# Side-chain swaps in a minibinder against a Streptomyces NTF2-family protein

Target, a nuclear transport factor 2 family protein from an unclassified Streptomyces: MRTKRIQNAHNEKIIRHAYQVAEDKDVAGWIAAFTEDGTFTDESIPCTYRGPDELGTTVEVYAKAFPDMHRELLQFYVTGNMVIVQLRLQGTHLGPLELPSGTVPPTGKRMDAPCCDVSELVDGKIKRFDCYAEGSVIAKQLGLA

Starting binder: SEEEERIYQVARQMPRPSSQKVGQRLLELLQEGKISPEEVLRIIEDYRKSSDSEEFYRRQFER

Computed backbone of the complex, before any changes:
């Protein structure tokens, strides 16, 4: 349907823009992509982040650990207000990775791991962003398991 | 339904906790009417292929 197709393209564009903002390490732009009560959950930890300060750390922490952090976007699935993305998380572990469980010193090793992101949009902003990063694959790649 | 049961069984058989969480989330969305069964099955199958480290390595060497 034409209206559904236009809405799907719009919602896809919103999420692609959020990835570009993260790629550019634009912390303020990342925070602004979320609704006032929006959440980001990293399921590989797991940890849920909400509010400007916590949402900002979701970009800052990984940008510090992986200065060349990149998300290779493979496939978008857009339906209603849902945008589901399959991607690869890529980067070289050159800085400390500061997780709630502790800090992982830089390993110098490369990360290139599968990830599935499930986002729900409300009024053109992200209400819920759930990141299903393959933590066991990343840990193995970095020599931690 | 038969489709929901199949999706449930595929999700429970995924090899890693992160993969199983994806399946679980998709089932929640299906139950909430936010996604169709056909979309769930396609996403789960695509995700299994892209997220399986053994399958990933085999594909890289087969090219």
């Amino acid at each position: 349907m034409r209206t559904k197709r236009i809405q799907n393209a719009h919602n896809e564009k919103i999420i692609r823009h959020a990835y570009q903002v993260a790629e550019d390490k634009d912390v303020a732009g990342w925070i602004a992509a979320f609704t006032e009560d929006g959440t980001f959950t990293d399921e590989s930890i797991p940890c849920t982040y909400r509010g400007p300060d916590e949402l900002g750390t979701t970009v800052e922490v990984y940008a510090k650990a992986f200065p060349d952090m990149h998300r290779e976007l493979l496939q978008f699935y857009v339906t209603g207000n849902m945008v589901i993305v399959q991607l690869r998380l890529q980067g070289t572990h050159l800085g400390p990775l500061e997780l709630p469980s502790g800090t992982v010193p830089p390993t110098g090793k490369r990360m290139d791991a599968p990830c599935c992101d499930v986002s729900e949009l409300v009024d053109g902003k992200i209400k819920r962003f759930d990141c299903y990063a393959e933590g066991s694959v990343i840990a193995k790649q970095l020599g931690l398991a | 339904s038969e489709e929901e049961e199949r999706i449930y069984q595929v999700a429970r058989q995924m090899p890693r906790p992160s993969s199983q969480k994806v399946g679980q989330r998709l089932l929640e969305l299906l139950q909430e009417g936010k996604i169709s069964p056909e979309e769930v099955l396609r996403i789960i199958e695509d995700y299994r292929k892209s997220s399986d480290s053994e399958e990933f390595y085999r594909r890289q060497f087969e090219r």

Every structure and outcome here is computed, with no laboratory measurement behind it.

## Step 1

The binder's Lys34 pairs with target Glu120, while Asp46 and Ser50 hydrogen-bond to target Tyr77 and Gln86. What follows from arginine, isoleucine and phenylalanine in their respective places?

Prediction: The variant falls far behind the starting design, with no reliable placement. Isoleucine and phenylalanine side chains cannot form those hydrogen bonds, which may contribute.

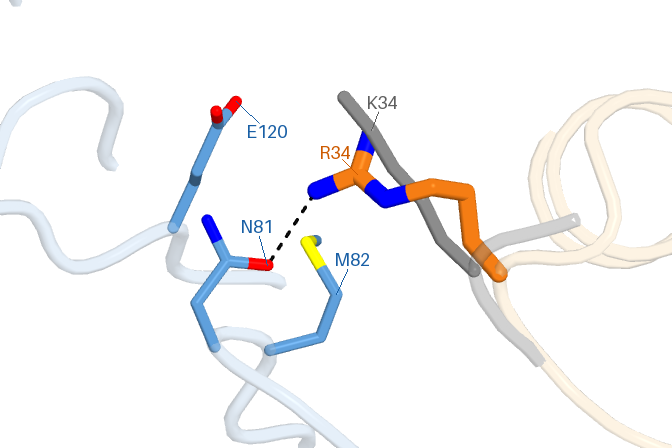
Arginine in place of Lys34 near target Met82 and Glu120, with old side chains gray, new ones orange and target residues blue. Throughout, dashed lines are the polar contacts of just the one model drawn; the discussion ignores those that don't recur across predictions.

## Step 2

The binder's loop residue Pro15 has no lasting contact, and Arg42 rests against target Tyr77. How do methionine in place of Pro15 and glutamate in place of Arg42 fare?

Prediction: They are expected to hurt badly, leaving the docking uncertain. Lost loop stiffness or the reversed charge could be responsible.

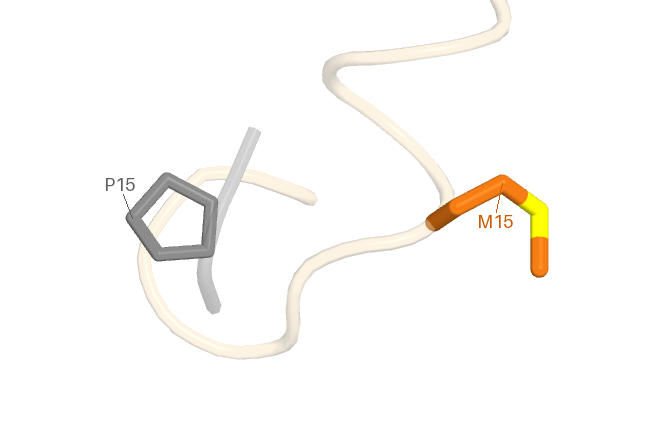
Methionine in place of Pro15, overlaid on the earlier pose.

## Step 3

Binder Lys21 forms a salt bridge with target Glu43, and Leu29 touches target Met82. What about arginine in place of Lys21 and tyrosine in place of Leu29?

Prediction: The pair is far inferior by the score and finds no convincing pose. Arginine preserves the charge, so the bulkier tyrosine seems the likelier cause.

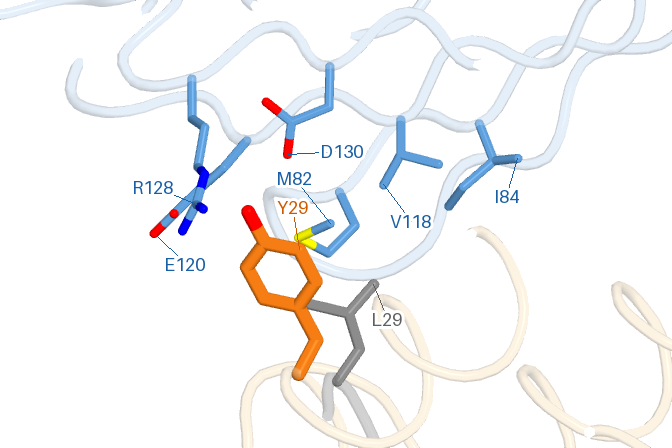
Tyrosine in place of Leu29 near target Met82, Val118 and Glu120.

## Step 4

Binder Arg16 and Arg25 pair with target Glu134 and Asp130, and Ser50 bonds to target Gln86. What if they become alanine, leucine and threonine, respectively?

Prediction: This is predicted to be very harmful, and no dependable complex emerges. Removing both salt bridges together may be too costly.

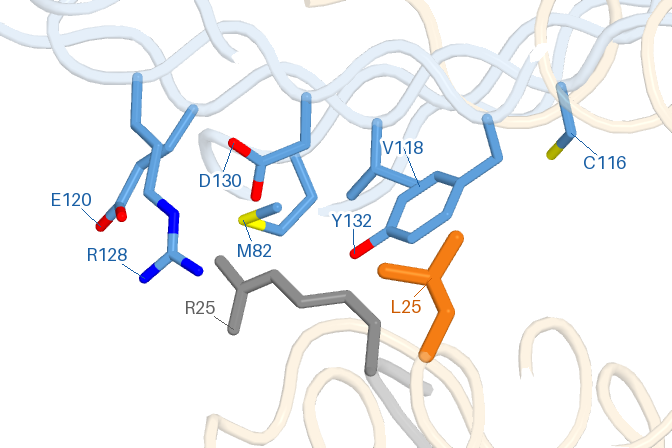
Leucine in place of Arg25, overlaid on the earlier pose near target Asp130 and Tyr132.

## Step 5

Binder Asp46 bonds to target Tyr77, and Tyr47 to target Glu134 and the Tyr132 backbone. What comes of histidine in place of Asp46 and phenylalanine in place of Tyr47?

Prediction: The design comes out behind, in a shifted pose. His46 still bonds to Tyr77. Phe47 lies against target Gln86 and Cys116 but loses tyrosine's hydrogen bonds, suggesting the hydroxyl matters.

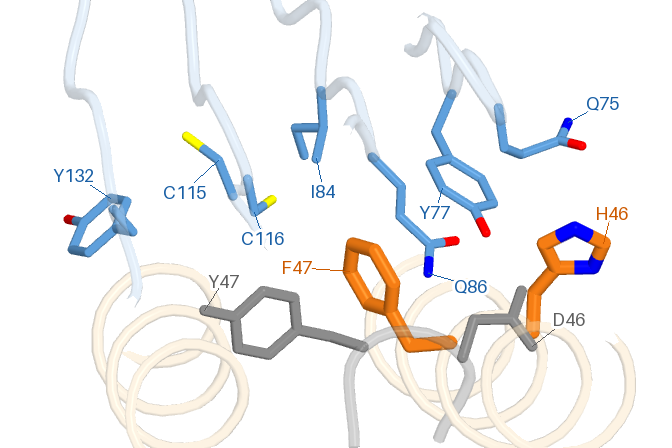
Histidine at 46 and phenylalanine at 47 near target Tyr77, Gln86 and Tyr132.

## Step 6

Binder Val22 sits against target Cys116 and Tyr132, and Lys34 pairs with target Glu120. How do isoleucine in place of Val22 and leucine in place of Lys34 do?

Prediction: They land far behind, without a trustworthy pose. Leucine cannot form the salt bridge, though isoleucine may also fit poorly.

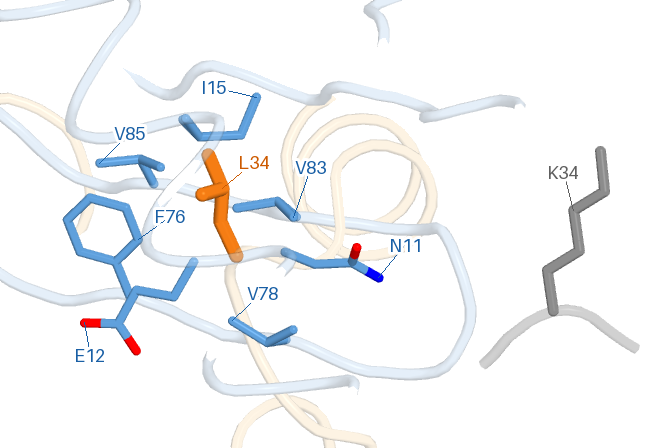
Leucine in place of Lys34, overlaid on the earlier pose, with target Phe76, Val78 and Val83.

## Step 7

Binder Arg16 pairs with target Glu134, and Arg42 leans on target Tyr77. What happens with phenylalanine in place of Arg16 and alanine in place of Arg42?

Prediction: The swaps are expected to hurt greatly, and placement is unresolved. As in step 2, losing arginine's long side chain against Tyr77 is one possible reason.

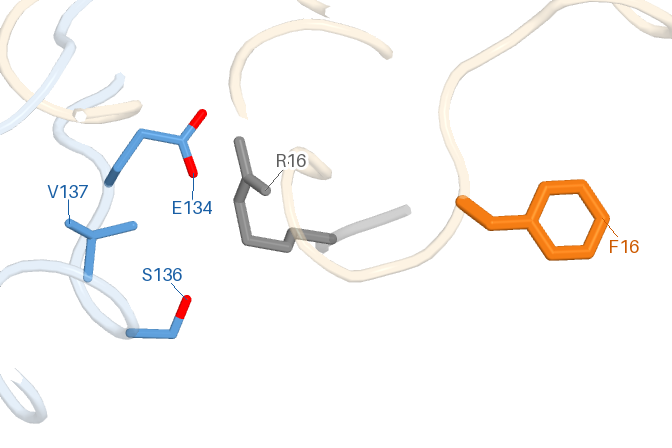
Phenylalanine in place of Arg16, overlaid on the earlier pose near target Glu134 and Ser136.

## Step 8

Binder Arg16 and Lys21 pair with target Glu134 and Glu43. What about aspartate in place of Arg16 and arginine in place of Lys21?

Prediction: The pair is predicted to be helpful and becomes the running best. Arg21 keeps lysine's contacts. Asp16 gives up the salt bridge but bonds to target Ser136 and the backbone of Gly135 and Ser136. Aspartate suits the exposed amides at a helix's start, a plausible explanation, although neither swap is tested alone.

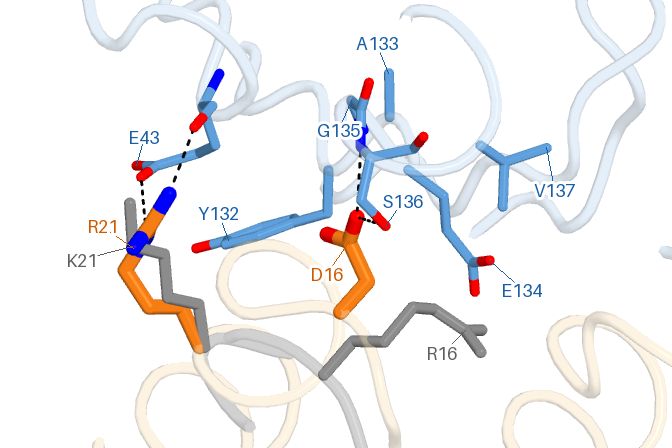
Aspartate at 16 and arginine at 21 near target Glu43, Gly135 and Ser136.

## Step 9

Binder Asp16 bonds to target Gly135 and Ser136, while Leu26 grazes target Ile84. How do methionine in place of Asp16 and valine in place of Leu26 compare?

Prediction: They are far inferior by the score, with no settled pose. Methionine cannot reproduce aspartate's bonds, and valine may disturb the binder's own packing.

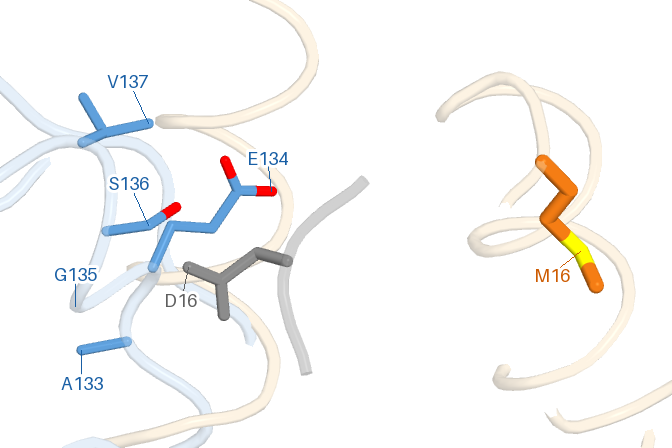
Methionine in place of Asp16, overlaid on the earlier pose near target Gly135 and Ser136.

## Step 10

Binder Asp16 bonds to target Gly135 and Ser136, and Val22 touches target Cys116 and Tyr132. What if leucine replaces both?

Prediction: The change is predicted to be harmless but no gain, so it is not kept. Leu22 retains valine's partners, while Leu16 only rests on target Glu134. Aspartate's bonds are apparently dispensable in this combination.

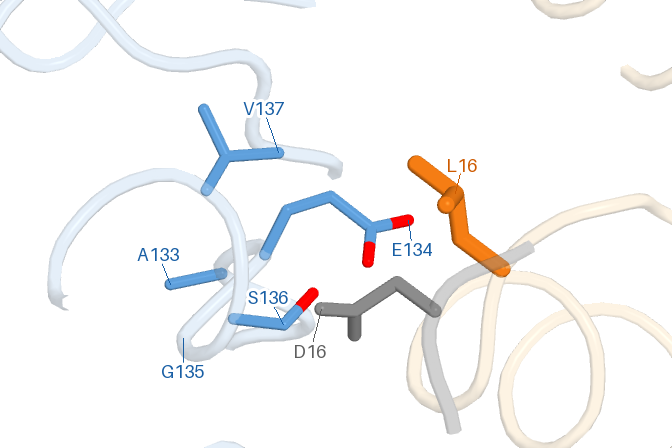
Leucine in place of Asp16 near target Glu134 and Ser136.

## Step 11

Binder Val22 lies against target Cys116 and Tyr132, and Gln60 brushes target Asp112. What does glutamate in place of each do?

Prediction: It is expected to hurt. Glu60 makes no stable contact. Glu22 keeps valine's neighbours, but a charge probably suits this largely nonpolar patch poorly.

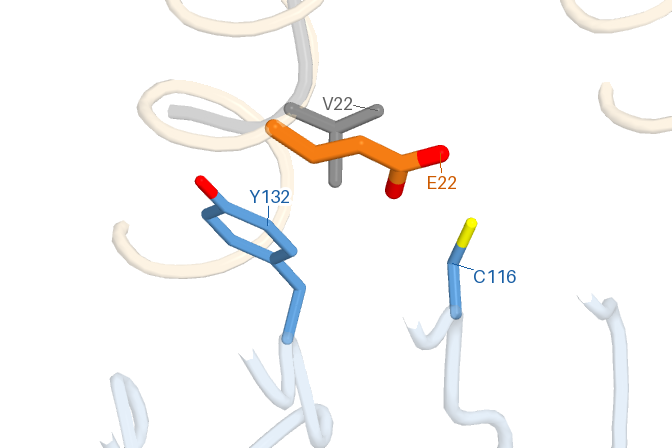
Glutamate in place of Val22 near target Cys116 and Tyr132.

## Step 12

Binder Asp46 bonds to target Tyr77, Tyr47 bonds to the target's Tyr132 backbone, and Gln60 skims target Asp112. What about asparagine in place of Asp46 and phenylalanine in place of the other two?

Prediction: The variant trails the running best. Asn46 preserves its bond and Phe60 has no steady partner. Phe47 again loses the Tyr132 bond, reinforcing the suspicion from step 5.

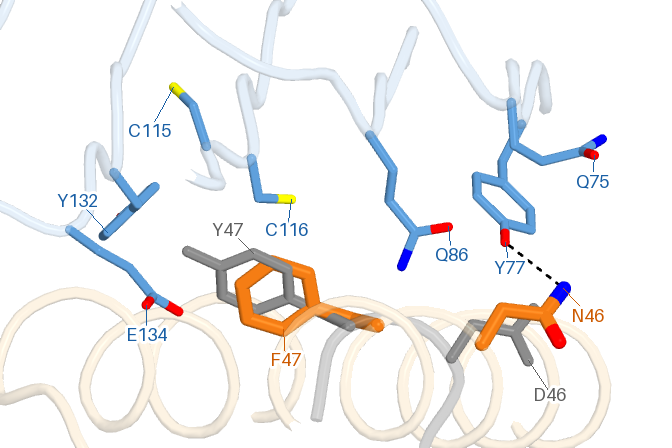
Asparagine at 46 and phenylalanine at 47 near target Tyr77, Gln86 and Tyr132.

## Step 13

Binder Leu26 grazes target Ile84, Leu29 touches target Met82, and Phe56 meets target Arg88 and Asp112. How do alanine, tyrosine and leucine fare in their respective places?

Prediction: They come out far behind. Tyr29 adds contacts with target Val118 and Glu120, Leu56 moves to target Pro114 and Val137, and Ala26 loses touch. These contacts do not explain so large a drop.

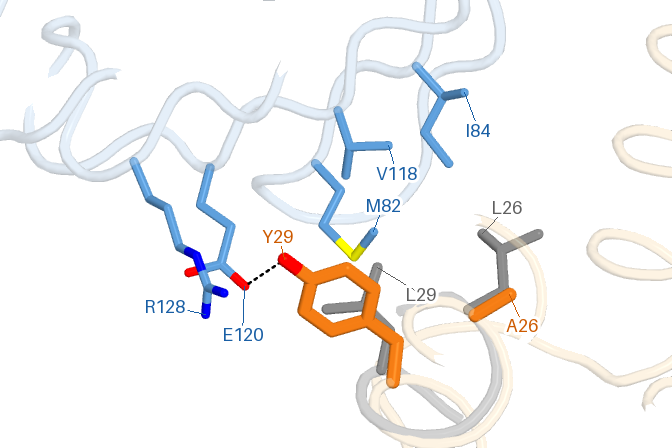
Alanine at 26 and tyrosine at 29 near target Met82, Ile84 and Glu120.

## Step 14

Binder Gln20 and Pro37 have no regular target partners, and Ser50 now only brushes target Gln86 and Pro114. What follows from arginine, leucine and threonine in their respective places?

Prediction: The trio is superior by the score and becomes the running best. Only Thr50 engages the target, bonding to Gln86. Its methyl may steady the hydroxyl, but the other swaps could help indirectly, and threonine also features in step 4's loss.

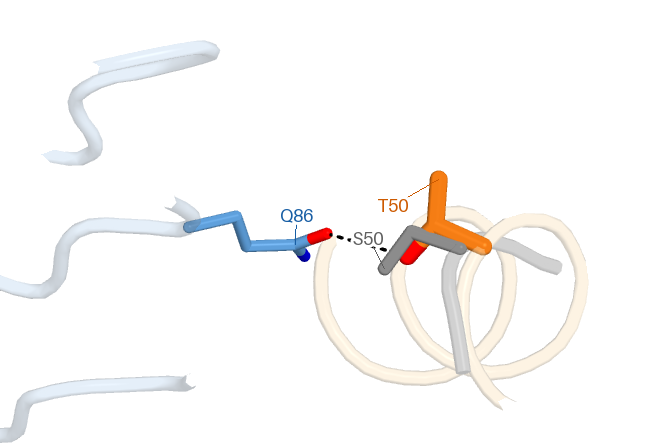
Threonine in place of Ser50 beside target Gln86.

## Step 15

Neither Leu30 nor Glu54 of the binder holds a target contact. What about glycine in place of Leu30 and serine in place of Glu54?

Prediction: This design comes out ahead and is carried forward. Neither new residue engages the target, but binder Ile35 gains target Met82, and Tyr47 gains target Pro114 and Cys115 while losing a bond to Glu134. The benefit is presumably indirect.

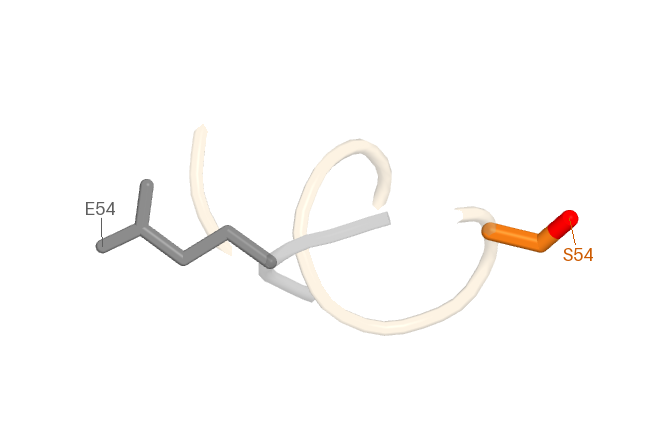
Serine in place of Glu54, with the old binder overlaid on the new pose.

## Step 16

Binder Glu2 and Asp52 lack steady target contacts. What comes of arginine in place of Glu2 and serine in place of Asp52?

Prediction: The result is about level, and the running best stays. Neither replacement finds a partner, which probably explains the tolerance.

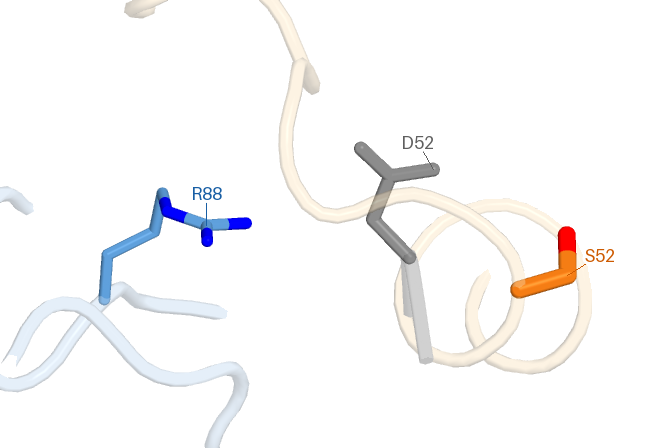
Serine in place of Asp52 near target Arg88.

## Step 17

Binder Asp16 bonds to target Gly135 and Ser136, while Tyr57 has no lasting target contact. How do methionine in place of Asp16 and phenylalanine in place of Tyr57 do?

Prediction: They are predicted to be very harmful. The pose shifts, Met16 merely touches target Glu134, and binder Arg21 loses its salt bridge. Methionine is suspect after step 9, but leucine's tolerance in step 10 suggests lost bonds are not the whole reason.

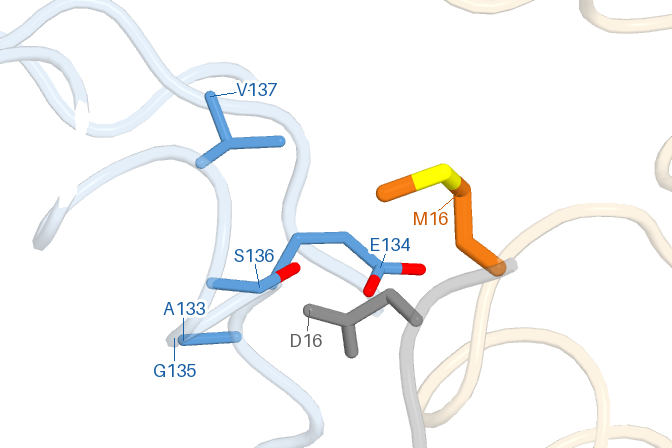
Methionine in place of Asp16 near target Glu134, Gly135 and Ser136.

## Step 18

Binder Tyr8 and Asp52 have no consistent target partners. What about arginine in place of Tyr8 and serine in place of Asp52?

Prediction: The swaps appear neutral and are not kept. Both new residues stay out of the interface, so they probably have little influence.

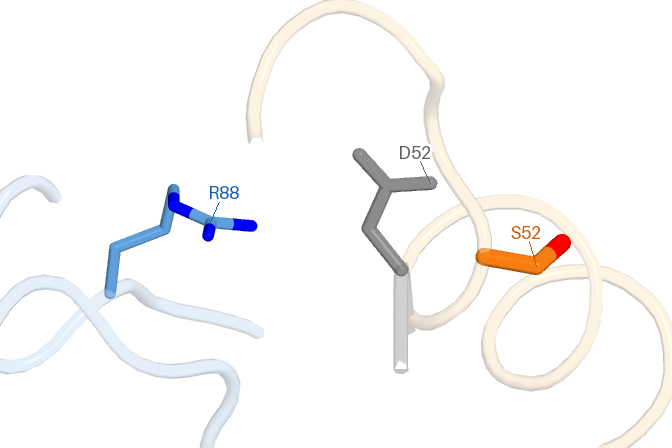
Serine in place of Asp52, with target Arg88.

## Step 19

Binder Glu45 and Asp52 make no stable target contacts. What happens with arginine in place of Glu45 and serine in place of Asp52?

Prediction: The design roughly ties the running best and is set aside. Ser52 now bonds to target Glu134, but an extra hydrogen bond evidently need not bring a gain.

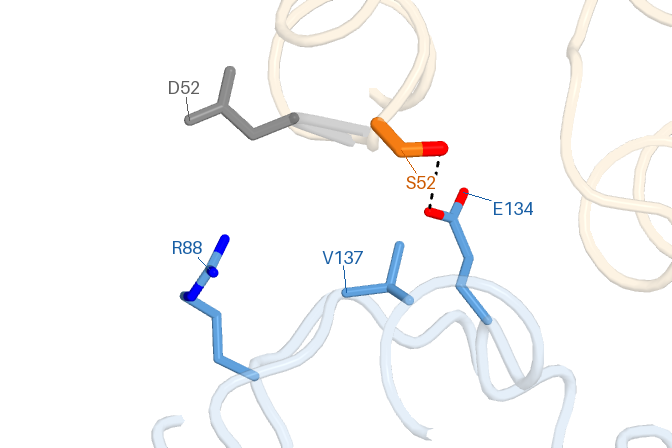
Serine in place of Asp52 near target Arg88, Glu134 and Val137.

## What the predictions favor

The best design combines the swaps from steps 8, 14 and 15, and comes out far ahead of the start, with a confidently modelled interface.

Final binder: SEEEERIYQVARQMPDPSSRRVGQRLLELGQEGKISLEEVLRIIEDYRKTSDSSEFYRRQFER

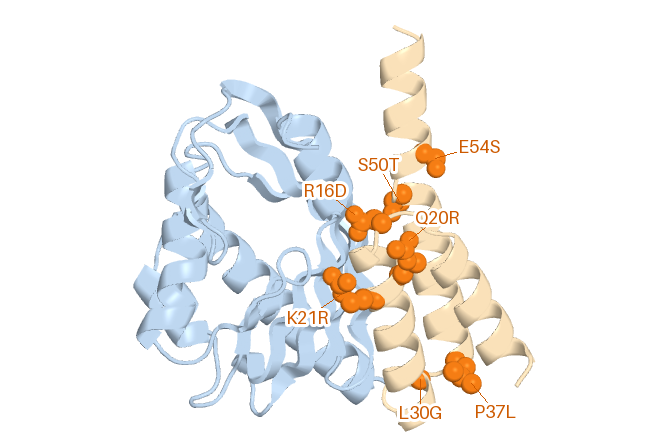
The final complex, with target pale blue, binder pale orange and changed side chains as orange spheres.

Because swaps come in groups, individual preferences are inferences. On the target's sheet, the predictions favor nonpolar binder residues: valine or leucine at 22 against Cys116 and Tyr132, Leu29 and Ile35 against Met82, and Ile43 against Tyr77 and Ile84. Binder Tyr47 covers target Gln86 and Pro114 through Cys116, and seems preferable to phenylalanine, although its hydroxyl bonds are absent from the final model.

Around these, they favor aspartate at binder position 16 for the target helix starting at Gly135, positive side chains at 21 and 34 for target Glu43 and Glu120, Arg42 and a hydrogen-bonding residue at 46 for target Tyr77, and threonine at 50 for target Gln86. They caution against methionine at 16, a charge at 22, tyrosine at 29, and replacing Arg25, Lys34 or Arg42.